Engineer: The target is Arabidopsis thaliana glutathione S-transferase TCHQD: MQLYHHPYSIDSQRVRLALEEKGIDYTSYHVNPITGKHMDPSFFRMNPNAKLPVFRNGSHIILDTIEIIEYLERIAEVSSGIEDATFNREVVEWMRKIREWESKLFTLAHIPDNRRLYVSKFLRMVVIARMAESPDLASAYHRKLREAYDTEDKLKDPGALRRSKDHLLRLLDEVETKLEGTTYLAGNEFSMADVMLIPVLARLSLLDLEEEYISSRKNLAEYWALVRRRPSYKKVIGRYFNGWRKYATLVKTWMFVRVRSLLRKY

The starting binder is this nanobody: QVQLQESGGGLVQPGGSLRLSCAASGFTFSKHAMNWVRQAPGEGREWVSSINSTGGHTYYADSVKGRFTIARDNVKNTLYLLMDSLKSDDTAVYYCARDWRYSNWFKPEFDSWGQGTQVTVSS

Predicted starting complex, target first:
Amino acid sequence: MQLYHHPYSIDSQRVRLALEEKGIDYTSYHVNPITGKHMDPSFFRMNPNAKLPVFRNGSHIILDTIEIIEYLERIAEVSSGIEDATFNREVVEWMRKIREWESKLFTLAHIPDNRRLYVSKFLRMVVIARMAESPDLASAYHRKLREAYDTEDKLKDPGALRRSKDHLLRLLDEVETKLEGTTYLAGNEFSMADVMLIPVLARLSLLDLEEEYISSRKNLAEYWALVRRRPSYKKVIGRYFNGWRKYATLVKTWMFVRVRSLLRKY
Amino acid sequence: QVQLQESGGGLVQPGGSLRLSCAASGFTFSKHAMNWVRQAPGEGREWVSSINSTGGHTYYADSVKGRFTIARDNVKNTLYLLMDSLKSDDTAVYYCARDWRYSNWFKPEFDSWGQGTQVTVSS
Repeated sequence: MQLYHHPYSIDSQRVRLALEEKGIDYTSYHVNPITGKHMDPSFFRMNPNAKLPVFRNGSHIILDTIEIIEYLERIAEVSSGIEDATFNREVVEWMRKIREWESKLFTLAHIPDNRRLYVSKFLRMVVIARMAESPDLASAYHRKLREAYDTEDKLKDPGALRRSKDHLLRLLDEVETKLEGTTYLAGNEFSMADVMLIPVLARLSLLDLEEEYISSRKNLAEYWALVRRRPSYKKVIGRYFNGWRKYATLVKTWMFVRVRSLLRKY
Repeated sequence: QVQLQESGGGLVQPGGSLRLSCAASGFTFSKHAMNWVRQAPGEGREWVSSINSTGGHTYYADSVKGRFTIARDNVKNTLYLLMDSLKSDDTAVYYCARDWRYSNWFKPEFDSWGQGTQVTVSS
């Protein structure tokens, strides 16, 4: 089993948490989307949406995060011979609800404009270079280029940013209420609903927003402290959020983008 | 409210072809695995085919494998069943059915059904 991902991607973290919680062995391949590596023609042919993560098991290539998690549930059920009672309708309903929040727009809104625009320009130039190199994929690259411009336009719309924040607040209020009665999101046992939620909370921590969104909610704050003790959290998220790894990743990514831009080799 | 509306049924000769459609509304179509189920006169319902939420993974009952093709268009919120090499045994009411899950990795469990469309194969 192979996973193409990045340690700071929310959906990548969701799939890796599911893998670790189920004790499923996999080969990890890092693909940094800020450097444009997810737009390389070989990767793009396997994944024309250029989204992370990409899960592969033999001839099965699964691109959708929730379909990957359901696949892992099925594998665990077949391997154990026991149906997992913690995977039920309530869990899938939570997974849908949590996924509906658009984390990309929210994240980009918390990055300084000069850095955001510089990286955005670099990625557009990478896409243009890839179109020239691979004419057979030009239509798919054109779609990615349009998506990049659409995202830039949304970042200029204060209404879109407000709606993303309001959506998150409503989601966290629902979670806070649910956690009054249960230890975990879909009951008293850890489930794939928690796997979907934990990376959202980790993103808020990464952006220095814990006080505003997490600590202000008593039950959510206790939950956040609880789930960070899990071995899966420490391996998938915790080790990448310490200052050393975060700083090293930032420096390497920034140097790559700067050097490639200066050399005009996209 | 979930709505599933089947169409495209009719009378056809053995060896003929039909394309069934199922228009979905009242829910996010792209977040559900979808299925075709049929019911012959005087018999119980028989699962025919399934497709995952993204359309990349399909399953077929042995009785239709190689003759039927399931597909979906998540932009138009429509499920399809292309039926080729039709036999008299394929005569049934065909139903579009929604799974509560995204994928078809599991034994199908349906939470919503259409009203069905009649397919009749006779000489």

Where does it sit?

Analyst: On a charged helical surface that includes target E67, E70, R74, R89 and R96, bordered by loops and a strand carrying H60 to I62. Numbering is sequential along each chain. Every structure and outcome here is a computational prediction, and none comes from an assay.

Engineer: The first trial is S103→N, in CDR3. What happens?

Analyst: It is predicted to be strongly deleterious. Serine lies against target E67 and E70, hydrogen-bonding to E70 through both backbone and side chain. With asparagine, the nanobody adopts another pose, placing that residue by target A109 and D113.

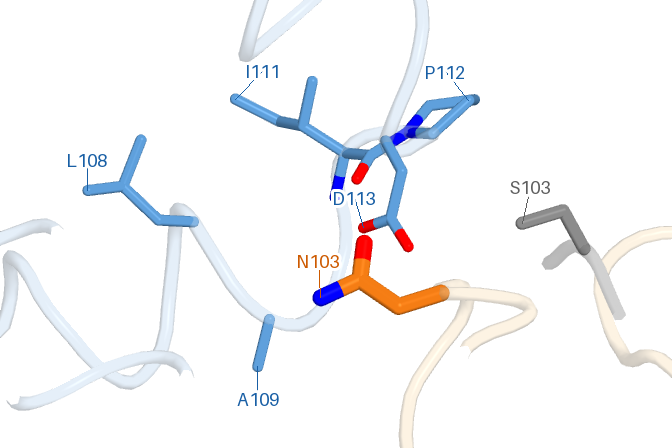
S103→N near target A109 and D113, with the old binder overlaid on the new pose, the old side chain gray, the new orange and target residues blue. In every panel, a dashed line is a polar contact in that particular model; a bond that most other predictions lack is treated as absent in the text.

Engineer: And D111→T, also in CDR3?

Analyst: That is expected to reduce affinity greatly. Aspartate forms a salt bridge with target R89, which neutral threonine cannot replace, and no reliable pose emerges. The charge may help position this loop.

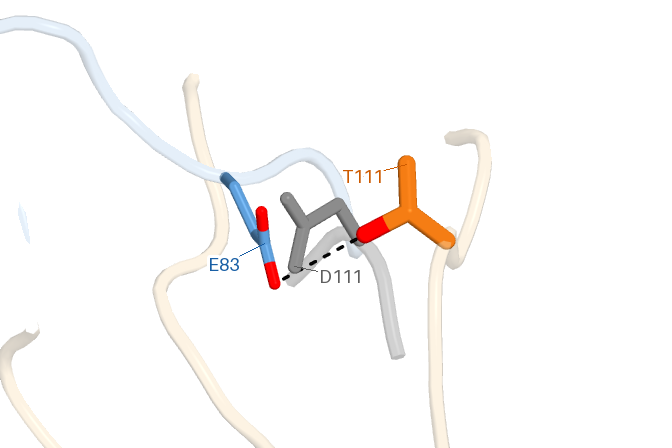
D111→T with target E83, the old binder overlaid on the new pose.

Engineer: What about N52→A in CDR2?

Analyst: The predicted effect is positive. Asparagine hydrogen-bonds to target E67, whereas alanine only grazes it, so the contacts do not explain the gain. This variant becomes the template, the running best on which later substitutions are made.

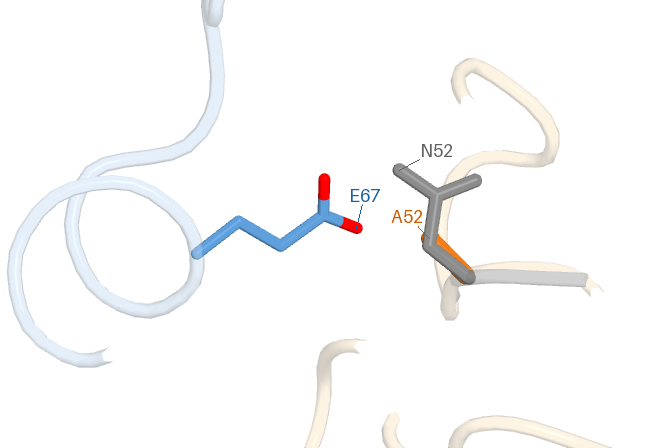
N52→A beside target E67.

Engineer: How does W105→Y in CDR3 compare?

Analyst: It is expected to enhance affinity slightly, and is kept. Tyrosine gives up tryptophan's contact with target E70 and its bond to the E67 backbone, but stays against H60, I62, Y71 and R74, adding a hydrogen bond to H60. A smaller ring with a polar tip may suit this strand. Binder H57 also meets target H60, and binder E109 pairs with target R89.

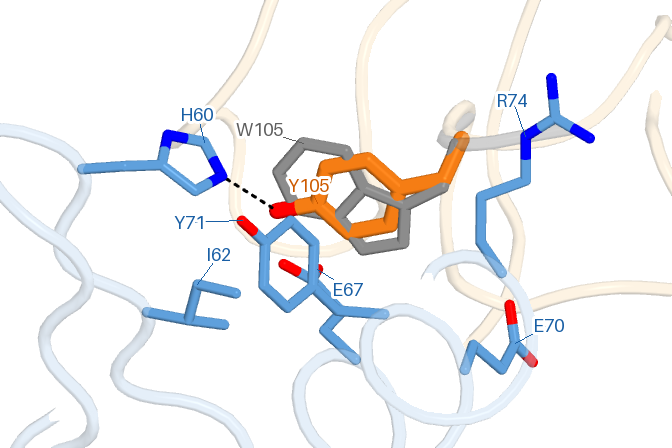
W105→Y among target H60, I62, E67, E70, Y71 and R74.

Engineer: Next, H32→Y in CDR1 together with S103→Q?

Analyst: The predicted effect is strongly negative. In the template, H32 brushes target R96 and S103 bonds to target E70; the variant cannot be placed confidently. Given the earlier asparagine result, I suspect the longer side chain at 103.

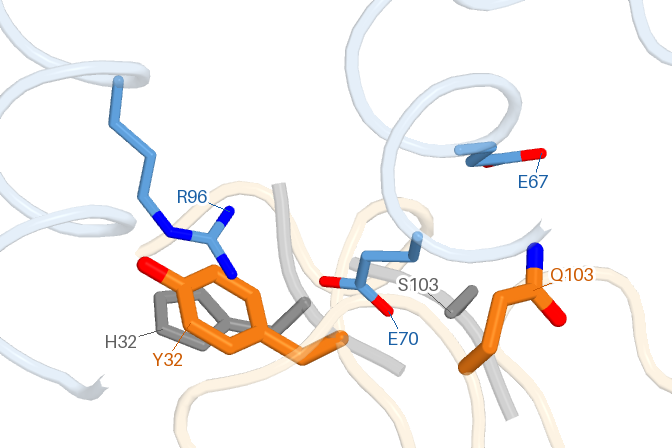
H32→Y and S103→Q with target E67, E70 and R96.

Engineer: What of A52→K with H57→Q, both in CDR2?

Analyst: Together they are expected to reduce affinity sharply. Alanine scarcely reaches target E67, while histidine rests on target H60 and bonds to the I61 backbone. No dependable pose remains, and either substitution could be responsible.

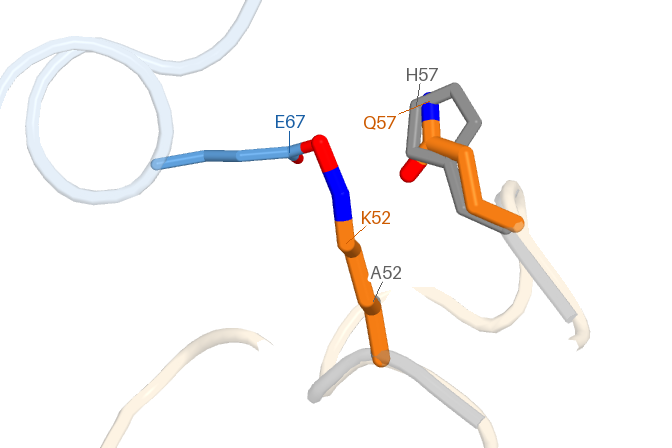
A52→K and H57→Q with target E67, the old binder overlaid on the new pose.

Engineer: And H32→F with S103→N?

Analyst: This pair is predicted to be highly deleterious. Phenylalanine lies more fully against target R96, but asparagine's side chain bonds to target E67 instead of E70. Binder S53 loses its backbone bond to target E67, and binder Y105 shifts off the target strand. An amide at 103 may displace its neighbors.

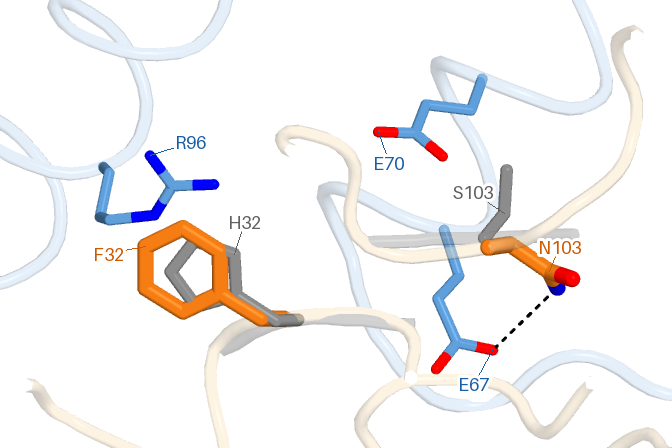
H32→F and S103→N with target E67, E70 and R96.

Engineer: How about H32→Y with T54→S in CDR2?

Analyst: They are predicted to be beneficial, and both enter the template. Tyrosine rests against target R96 and hydrogen-bonds to it, where histidine hardly reaches. Serine keeps threonine's bonds to target E67 while shedding its packing against D64 and E67. Binder E109 loses its salt bridge. Tyrosine's reach plausibly helps, but neither substitution is tested alone.

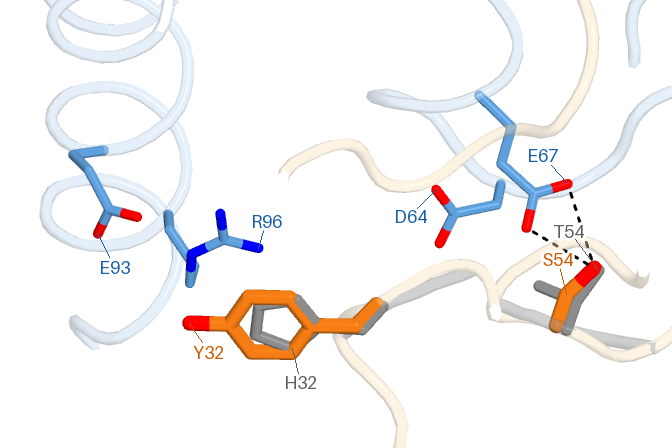
H32→Y and T54→S with target D64, E67, E93 and R96.

Engineer: What follows from K31→A in CDR1 with D111→Q?

Analyst: The predicted effect is severely negative, with no trustworthy pose. Lysine contacts target R96 and forms a salt bridge with E100, which alanine cannot make. Binder D111 is by now only marginally touching target R89, so any role it has may be indirect.

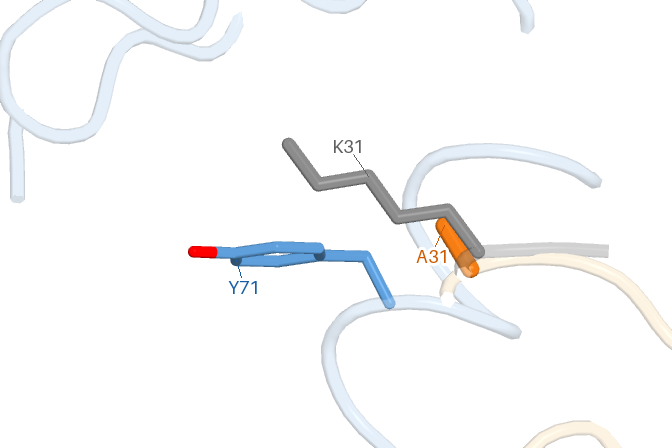
K31→A with target Y71, the old binder overlaid on the new pose.

Engineer: And K31→R with H57→A?

Analyst: That combination is expected to reduce affinity. Arginine preserves lysine's interactions, but alanine abandons target H60 and I61, and binder Y105 loses its packing against target H60 and I62. A looser hold on the strand seems the likelier cause.

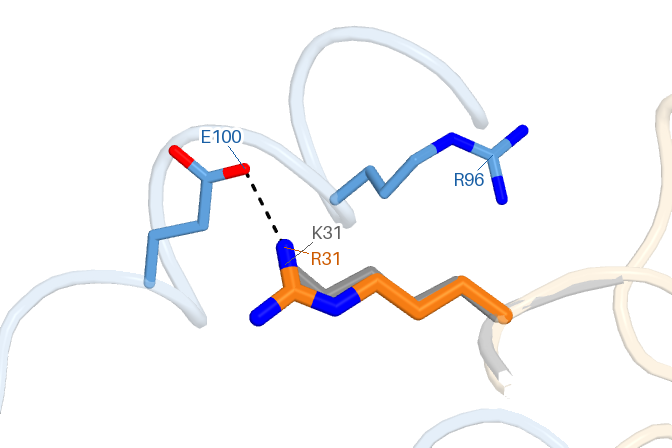
K31→R beside target R96 and E100.

Engineer: What about K31→S with F106→W in CDR3?

Analyst: The predicted effect is slightly positive, and both carry forward. Serine keeps the backbone bond and packing with target R96 but forfeits the E100 salt bridge. Tryptophan retains phenylalanine's contacts with target E70, E73, R74 and F87, and its ring NH allows a hydrogen bond to E77. Binder E109 regains target R89. These gains may offset the lost bridge and some lost packing nearby.

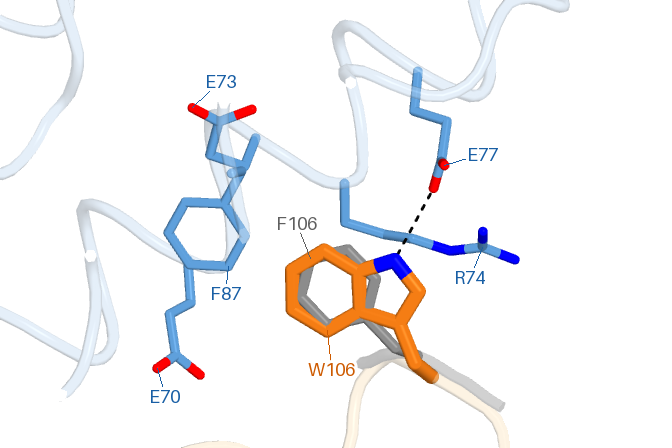
F106→W among target E70, E73, R74, E77 and F87.

Engineer: How does W100→E in CDR3 fare?

Analyst: It is predicted to be very deleterious. Tryptophan covers target N88, R89 and V92, with a backbone bond to R96. Glutamate yields no convincing pose despite those arginines, suggesting that charge cannot replace the broad ring.

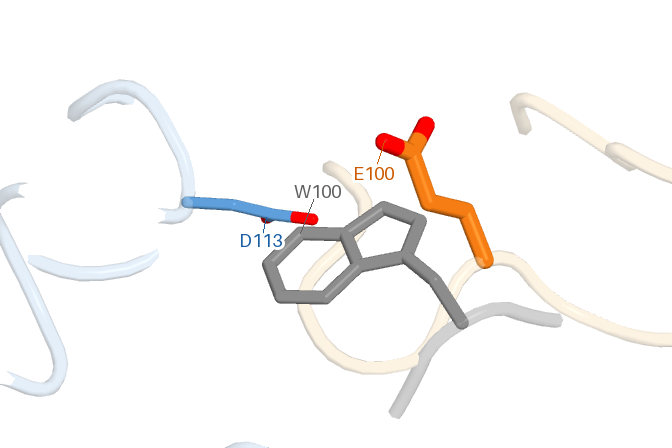
W100→E with target D113, the old binder overlaid on the new pose.

Engineer: And A52→N, restoring the starting residue?

Analyst: It is predicted to be neutral, so alanine stays. The hydrogen bond to target E67 returns, but binder H57 and Y105 lose packing against target H60. Alanine's earlier advantage apparently depends on the surrounding sequence.

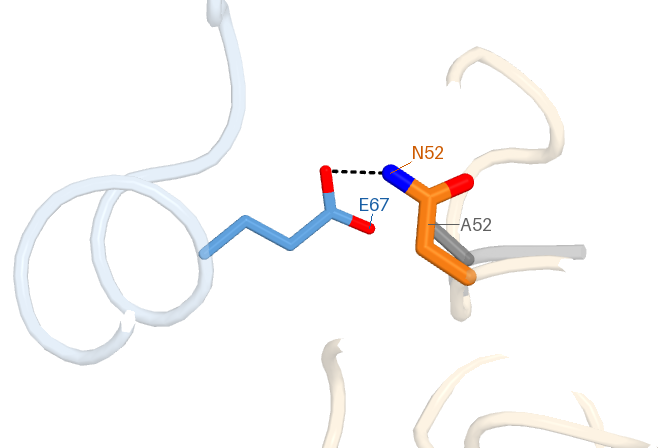
A52→N beside target E67.

Engineer: What does S53→R in CDR2 do?

Analyst: It is expected to reduce affinity substantially. Arginine gains a salt bridge to target D64, but binder positions 53 and 54 both lose their hydrogen bonds to target E67. Its bulk probably disturbs the loop's close fit.

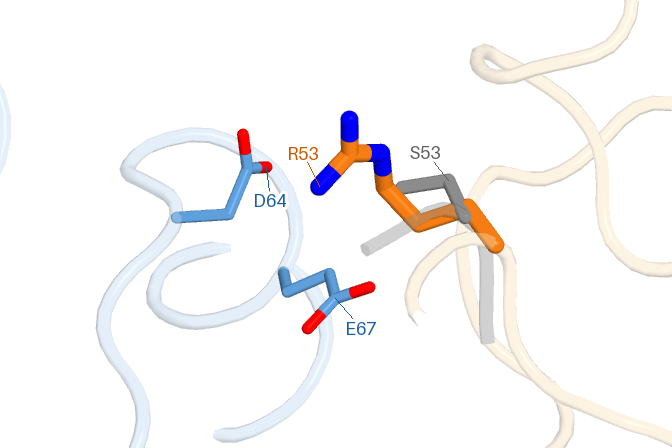
S53→R beside target D64 and E67.

Engineer: Which design ranks best overall?

Analyst: The template carrying K31→S, H32→Y, N52→A, T54→S, W105→Y and F106→W. Together these are expected to enhance affinity greatly over the start, with a confidently modelled interface.

Its sequence is: QVQLQESGGGLVQPGGSLRLSCAASGFTFSSYAMNWVRQAPGEGREWVSSIASSGGHTYYADSVKGRFTIARDNVKNTLYLLMDSLKSDDTAVYYCARDWRYSNYWKPEFDSWGQGTQVTVSS

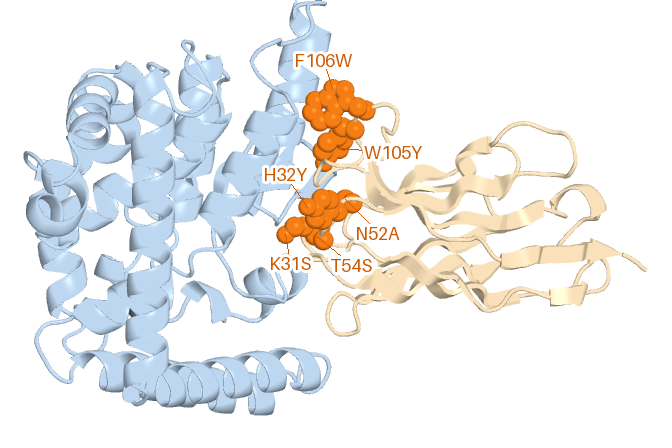
The final complex, with the target pale blue, the binder pale orange and side chains that differ from the start as orange spheres.

Engineer: So what does this target want from a binder?

Analyst: The predictions favor small hydroxyl-bearing residues against its glutamates: binder S53 and S54 at target E67, and binder S103 at target E70. Around them, they favor aromatics. Binder Y32, W100 and Y102 cover the target's R89 to R96 stretch, while binder Y105 and W106 flank target R74 and bond to H60 and E77, respectively. Binder H57 holds the target strand, and acidic binder E109 pairs with target R89.

On the binder, they disfavor longer amides at 103, arginine at 53, glutamate at 100 and threonine at 111. Replacing H57 also looks risky, though that evidence comes only from paired substitutions. Complementary charge appears to be a poor trade for close hydrogen bonds or aromatic packing.